User: A tyrosine stands out on one strand of the target site, among valines and charged side chains. The target is a bacterial ACT domain-containing protein, and the binder is a 65-residue miniprotein.

Target sequence: MQSERLTEFSIYLAQRPGELAGLLEASAAAGVNIHGLCVTEYKDKGLVRLIAEPEEAMRHVCESMVESGVGPVVESPVIAFDIENRPGALRDVAVGLADARINIQYVYFTTPSPGRGSRAVIRVDDLTRGVEAINALEWPDHAVK

Starting binder: MKKEEIILYLKGFRLEFPLDGSKKPYLNNDKPGKKKLSKEVKKEVKKFIKEVPPEYAEIFKEFVK

Modelled complex:
Amino acid sequence: MQSERLTEFSIYLAQRPGELAGLLEASAAAGVNIHGLCVTEYKDKGLVRLIAEPEEAMRHVCESMVESGVGPVVESPVIAFDIENRPGALRDVAVGLADARINIQYVYFTTPSPGRGSRAVIRVDDLTRGVEAINALEWPDHAVK
Amino acid sequence: MKKEEIILYLKGFRLEFPLDGSKKPYLNNDKPGKKKLSKEVKKEVKKFIKEVPPEYAEIFKEFVK
């Protein structure tokens, strides 16, 4: 498997109607394309995690939002890799990472692009070991090879 | 960003946290030695630590104490 490091933006929003829509509108106005998005609630806030292009344009959006009182925002590295859209593909990844003793903190997916399927976006407890483990993964149903 | 850093954006500043252990956190892309983490900045970071998931909290705890 081929993997790469990407920048993830994590944005904390007030739990009010329209807060996410406002973020997405600002992103679109800046010409940002969001490839992957995960929205969860943590305590009394909305936590938006996203992967976007151009990354620098998204950074400017985030800086502007924080200046206006939204946030905080965290940038952190995550691992993206191609994953087949088939039954058992995620299981194969999860088993392979467990065998390598890599803890998965969360996973979400990107939208597909021309000539490429969806990518998995994963945060692990050790980025360097995570990249190595993912790049080295073989997907046996059993302990073969 | 391909660097091994976490970047925290707070009101009026940002902090950069190298994950490779090479340097201490630094403020607003400041020149080395120009600014210190003020009591106000540390207070805001400590407040944030209490409200976020462990994957962020553990990193930020290390750099404010």

How do the two fit together?

Advisor: Every structure and binding effect here is computed, and nothing is measured. That tyrosine is the target's Y12, and the binder's F48 and V52 rest against it. Nearby, the binder's first strand pairs with a target strand, I7 making a backbone hydrogen bond to target E75 and Y9 to target V73. Each mutant is made from the working design, the best so far, and compared with it. Replacements always refer to the binder.

User: I6, in that first strand, lies against the target's S76. What does I6V do?

Advisor: It is predicted to be neutral, so the starting design stays. Valine only grazes target residues V74 to P77, while binder Y56 gains a hydrogen bond to target Y106. Isoleucine's extra carbon appears to add little.

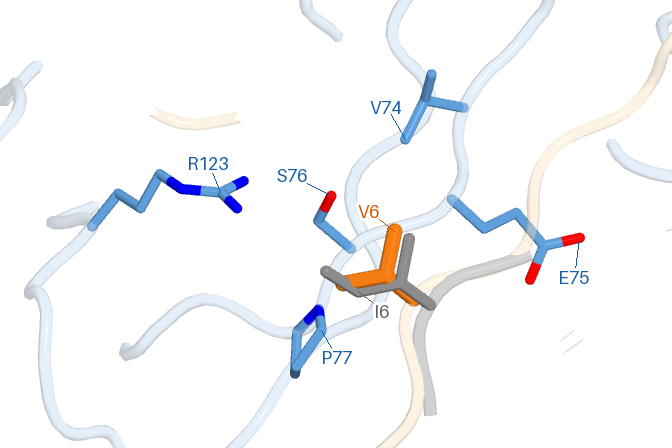
I6V beside target V74, E75, S76 and P77, with the old side chain gray, the new one orange and target residues blue. In every panel, a dashed line is a polar contact in that particular model; the text counts only contacts that most of the models share.

User: And I6T, putting a polar group by the target's S76?

Advisor: The prediction is again about level, and I6 stays. Threonine brushes the same stretch as valine. All three residues are beta-branched and suit a strand, which may matter more here than hydrophobicity.

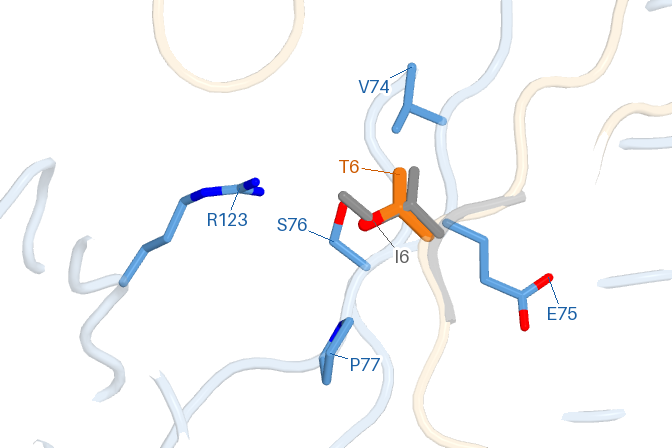
I6T near target V74, E75, S76 and P77.

User: Binder E4, in a loop, forms a salt bridge with target R5. What happens with E4G?

Advisor: It is predicted to be harmless, but brings no gain and is not kept. Glycine makes no lasting contact, and binder K3 settles against R5 instead. The salt bridge seems dispensable.

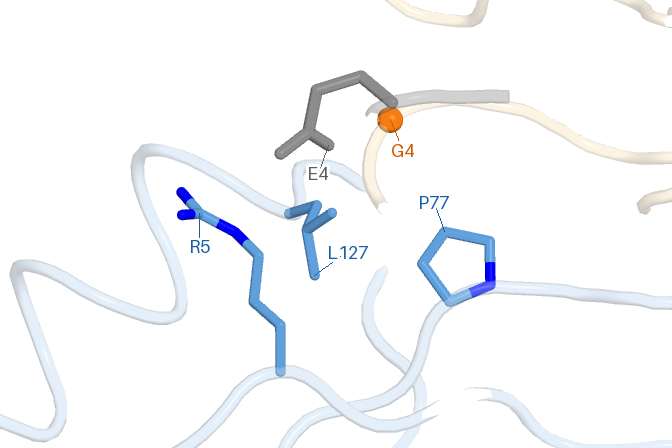
E4G with target R5, P77 and L127.

User: Next is Y9S/E51K/P53F. The Y9 ring lies on target E63, V66, V73 and E75, and hydrogen-bonds to E75. E51 skims target Y42, K43 and K45, and P53 sits on target Y42 and L47.

Advisor: The mutant comes out neither ahead nor behind in the prediction, and is set aside. Serine keeps only the backbone bond to V73, K51 remains peripheral, and F53 reaches target Y12, L47 and V74. The new ring might offset the lost one, but the effects cannot be separated.

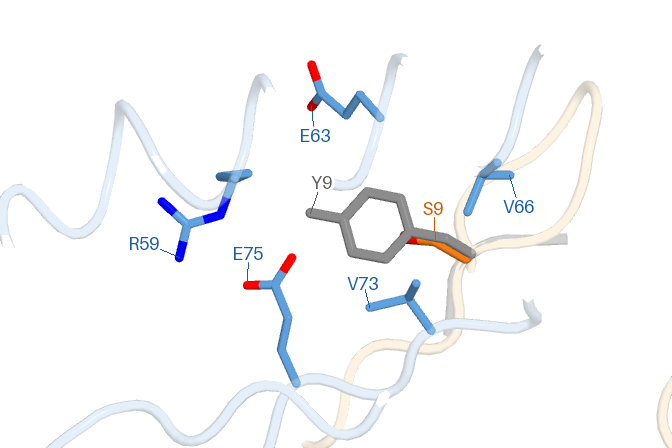
Y9S facing target R59, E63, V66, V73 and E75.

User: Y56, in the binder's second helix, hydrogen-bonds to target S10 and R49 and leans on V74 and R123. How does Y56D fare?

Advisor: It is predicted to strengthen binding and joins the working design. Aspartate forms salt bridges with target R49 and R123 and a hydrogen bond with target Y12. Binder E55 also gains a backbone hydrogen bond to R123, while I6 leaves target S76. A compact negative group probably suits these arginines better than a neutral ring.

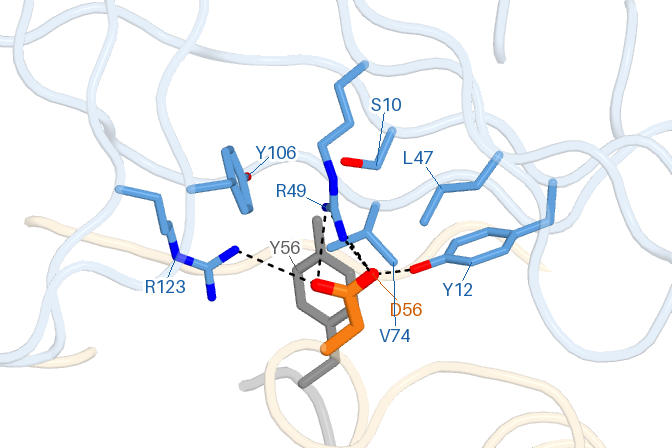
Y56D among target S10, Y12, R49, V74 and R123.

User: E58, in the same helix, has no regular contact with the target. What about E58K?

Advisor: This mutant is superior by the score, so K58 is carried forward. Lysine makes no steady contact either, although binder I6 returns to target S76. The contacts do not really explain the gain.

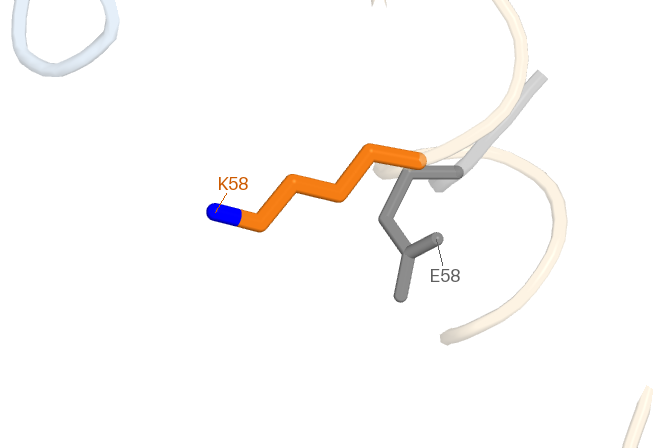
E58K, with no target residue close enough to draw.

User: K24 is in a binder loop, clear of the target. What does K24P change?

Advisor: Predicted binding is essentially unchanged, and K24 stays. Proline is also clear of the target, and the loop apparently accepts its stiffer backbone.

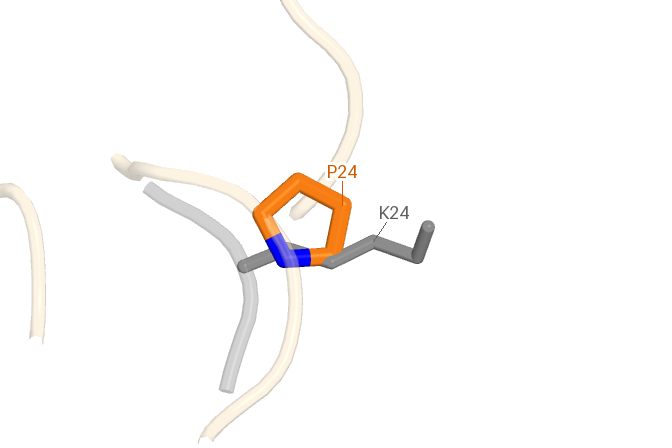
K24P, with no target residue in range.

User: Y9F removes the hydroxyl from the ring that covers target E63, V66, V73 and E75. How does it compare?

Advisor: It is predicted to be neutral, leaving tyrosine in place. Phenylalanine covers the same residues plus target R59 and retains the backbone bond to V73. The hydrogen bond from the side chain to E75 disappears, so it probably contributes little.

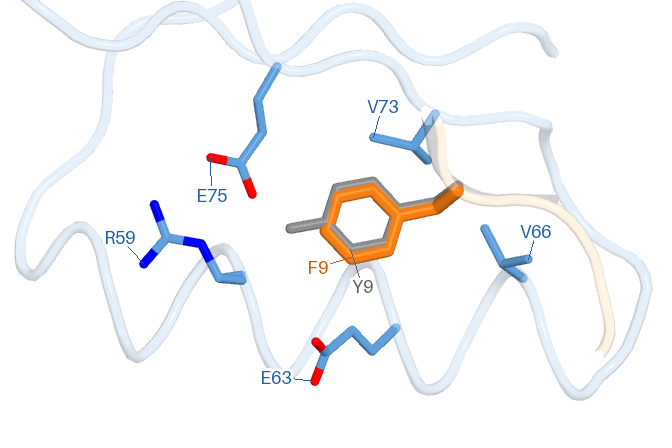
Y9F against target R59, E63, V66, V73 and E75.

User: Now Y9D/K11Q/D56P. Y9 has those same contacts, K11 lies against target E67, and D56 bonds to target Y12 and R49.

Advisor: The combination is predicted to be strongly deleterious and is dropped. No reliable bound arrangement emerges, so new contacts cannot be described. Aspartate could repel target E63 and E75, glutamine removes a positive charge near E67, and proline cannot make the salt bridge to R49. Any of these could contribute.

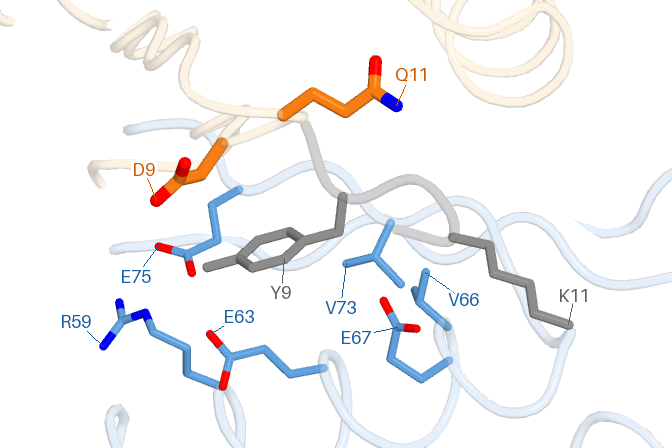
Y9D and K11Q laid onto the earlier design's pose, near target E63, V66, E67, V73 and E75.

User: Binder E5, in the first strand, only brushes target E75 and P77. What is the effect of E5V?

Advisor: It is predicted to be helpful, and V5 enters the working design. Valine itself just skims target E75, S76 and P77, but binder E4 now rests on target R5, and binder E51 forms a salt bridge with target K45. Valine may steady the strand, and it removes a negative charge near E75.

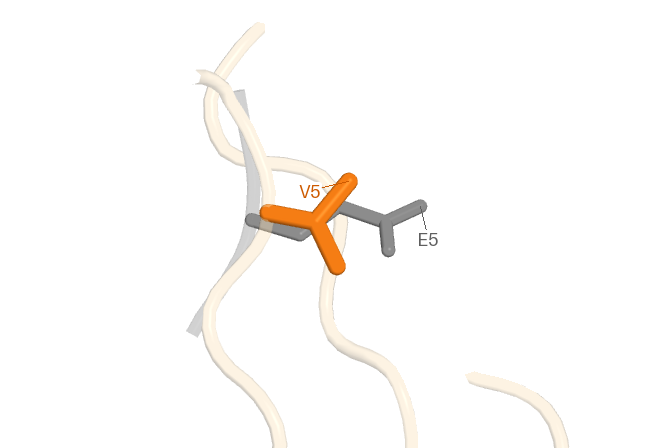
E5V, with no target residue near enough to be shown.

User: The Y9 ring touches target glutamates E63 and E75 as well as V66 and V73. What does Y9K do there?

Advisor: It comes out behind in the prediction and is not kept. Lysine forms salt bridges with both glutamates and preserves the backbone bond, but it stops packing on the valines and sits near the target's positive R59. Repulsion and the cost of stripping water from a charge may outweigh the new pairs.

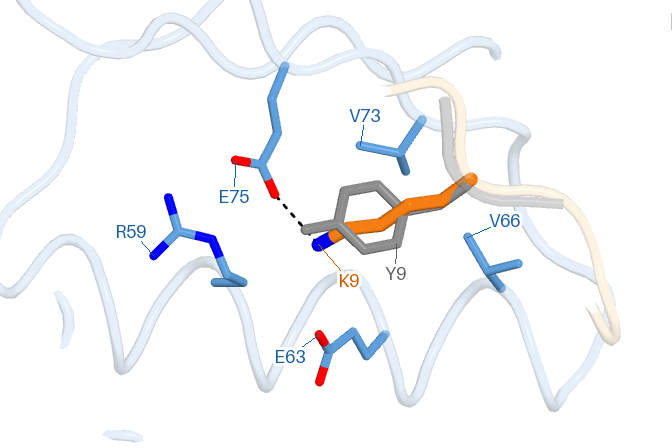
Y9K among target R59, E63, V66, V73 and E75.

User: F48, in the binder's first helix, nestles against target Y12, P72 and V74. What about F48P?

Advisor: This is predicted to weaken binding greatly, so F48 stays. Proline reaches only P72, and binder E51 no longer packs against target K45. The likely costs are an uncovered hydrophobic patch and a distorted helix, though this mutant cannot tell them apart.

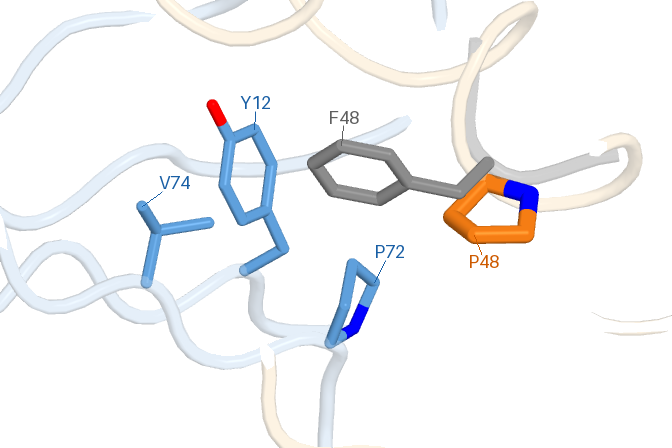
F48P beside target Y12, P72 and V74.

User: Binder P54 rests on target Y42, at the start of the second helix. How does P54E compare?

Advisor: It is inferior by the score, and proline is retained. Glutamate finds no steady partner. Binder F48 and D56 stop packing on target Y12, although P53 moves onto it and E55 pairs with target R49. Proline probably both fits the Y42 ring and helps position the helix.

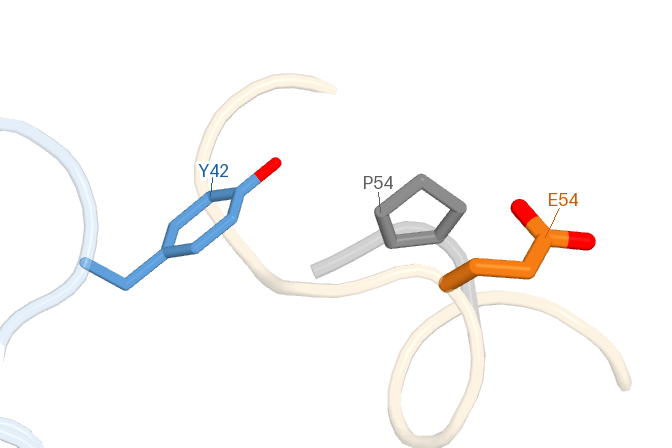
P54E next to target Y42.

User: Binder L8, in the first strand, makes only glancing contact with target P72, V73 and V74. What happens with L8K?

Advisor: It is predicted to be very harmful and is discarded, with no dependable binding mode left. Leucine may support the binder's own core and the pairing strand, where a charge would be hard to accommodate. Light contact with the target need not make a position free to change.

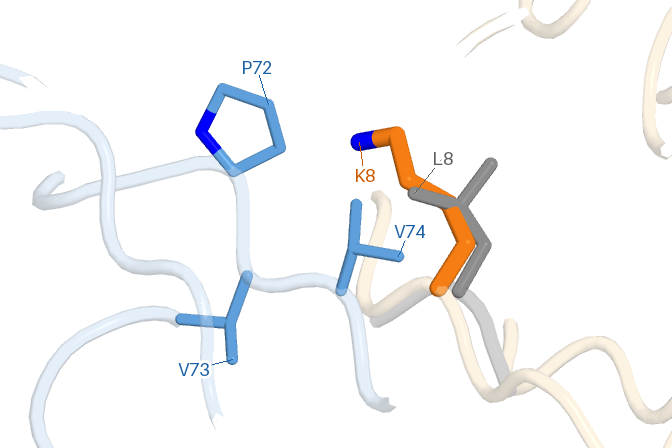
L8K near target P72, V73 and V74.

User: K11, in the loop after that strand, lies against target E67. And K11Y?

Advisor: It comes out far behind in the prediction, so K11 stays. Tyrosine still touches E67, while binder D56 loses its packing on target Y12. Those changes hardly account for so large a drop. The loop may prefer a flexible, positive side chain beside the glutamate.

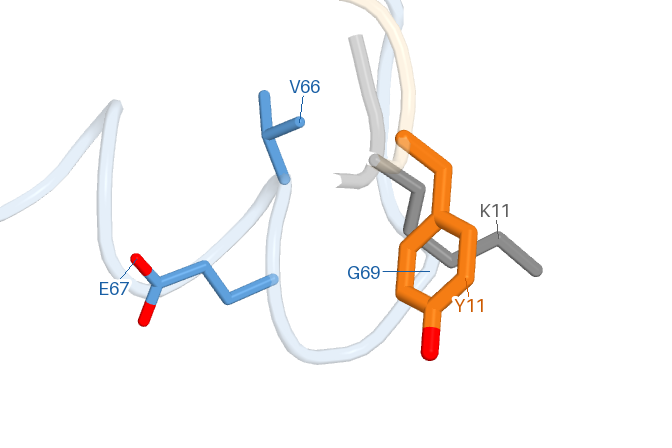
K11Y with target V66, E67 and G69.

User: Consider Y9R/E44K/P54E. Y9 covers target E63, V66, V73 and E75, E44 has no steady target contact, and P54 sits on target Y42.

Advisor: The set is predicted to be deleterious and is not carried forward. Arginine behaves much like lysine, pairing with E63 and E75 but crowding target R59 and giving up the valine packing. K44 and E54 find no partners, and binder F48 loses target Y12. Since P54E is unfavorable alone, the loss cannot be pinned on arginine.

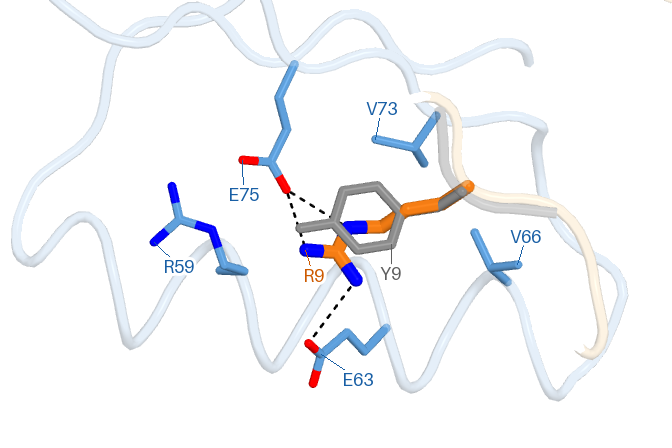
Y9R facing target R59, E63, V66, V73 and E75.

User: K3, P25 and D30 are in binder loops, none in steady contact with the target. What does K3E/P25A/D30G do?

Advisor: Together they are predicted to be beneficial, and all three join the working design. None gains a contact. Binder I6 even leaves target S76, and binder R14 and E51 lose their salt bridges to target E63 and K45. The contacts leave the gain unexplained, and no single replacement can take credit.

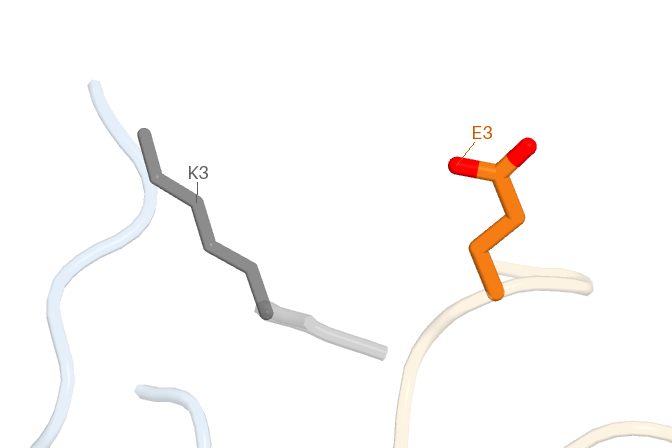
K3E, with the old binder laid onto the new pose and no target residue close enough to draw.

User: G21 is another binder loop residue without a steady target contact. How about G21L?

Advisor: It is predicted to weaken binding, so glycine remains. Leucine makes no lasting contact either, leaving no explanation at the interface. The loop may need backbone angles that glycine adopts more easily.

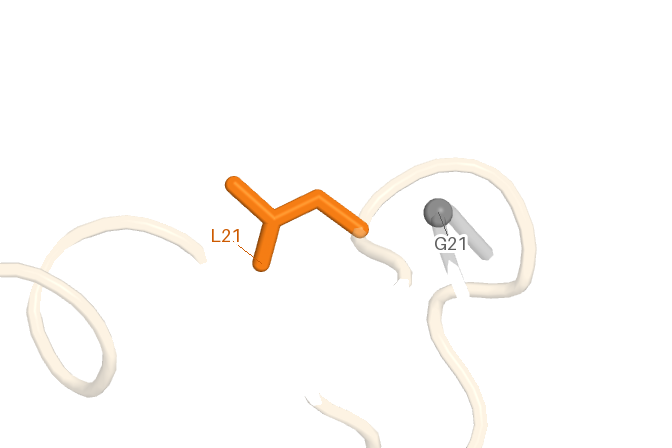
G21L, with no target residue nearby to draw.

User: Which design is best overall?

Advisor: The one carrying K3E/E5V/P25A/D30G/Y56D/E58K. It is far superior to the start by the score, and its interface is modelled with confidence.

Final binder: MKEEVIILYLKGFRLEFPLDGSKKAYLNNGKPGKKKLSKEVKKEVKKFIKEVPPEDAKIFKEFVK

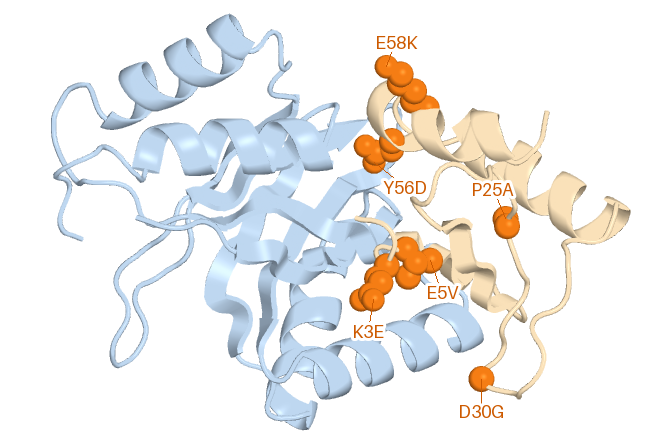
The final complex, with the target pale blue, the binder pale orange and side chains that differ from the start as orange spheres.

User: So what does this target want from a binder?

Advisor: The predictions favor a strand that pairs through binder I7 and Y9 with the backbone of target E75 and V73, with valine at binder position 5 and leucine kept at 8. Position 9 does best uncharged. Tyrosine and phenylalanine serve about equally, and serine is tolerated alongside other replacements. Just beyond, lysine at 11 is favored beside target E67.

On the helical side, the predictions favor the F48 ring over target Y12, P72 and V74, proline at binder position 54 against target Y42, and a small acid at 56 to meet target R49 and Y12. Binder positions 4, 6 and 24 tolerate the replacements tried.

They disfavor a charge at binder position 8 or 9, tyrosine at 11, proline at 48, glutamate at 54 and leucine in place of G21. Extra salt bridges alone do not ensure stronger predicted binding, and residues away from the target can shift it either way.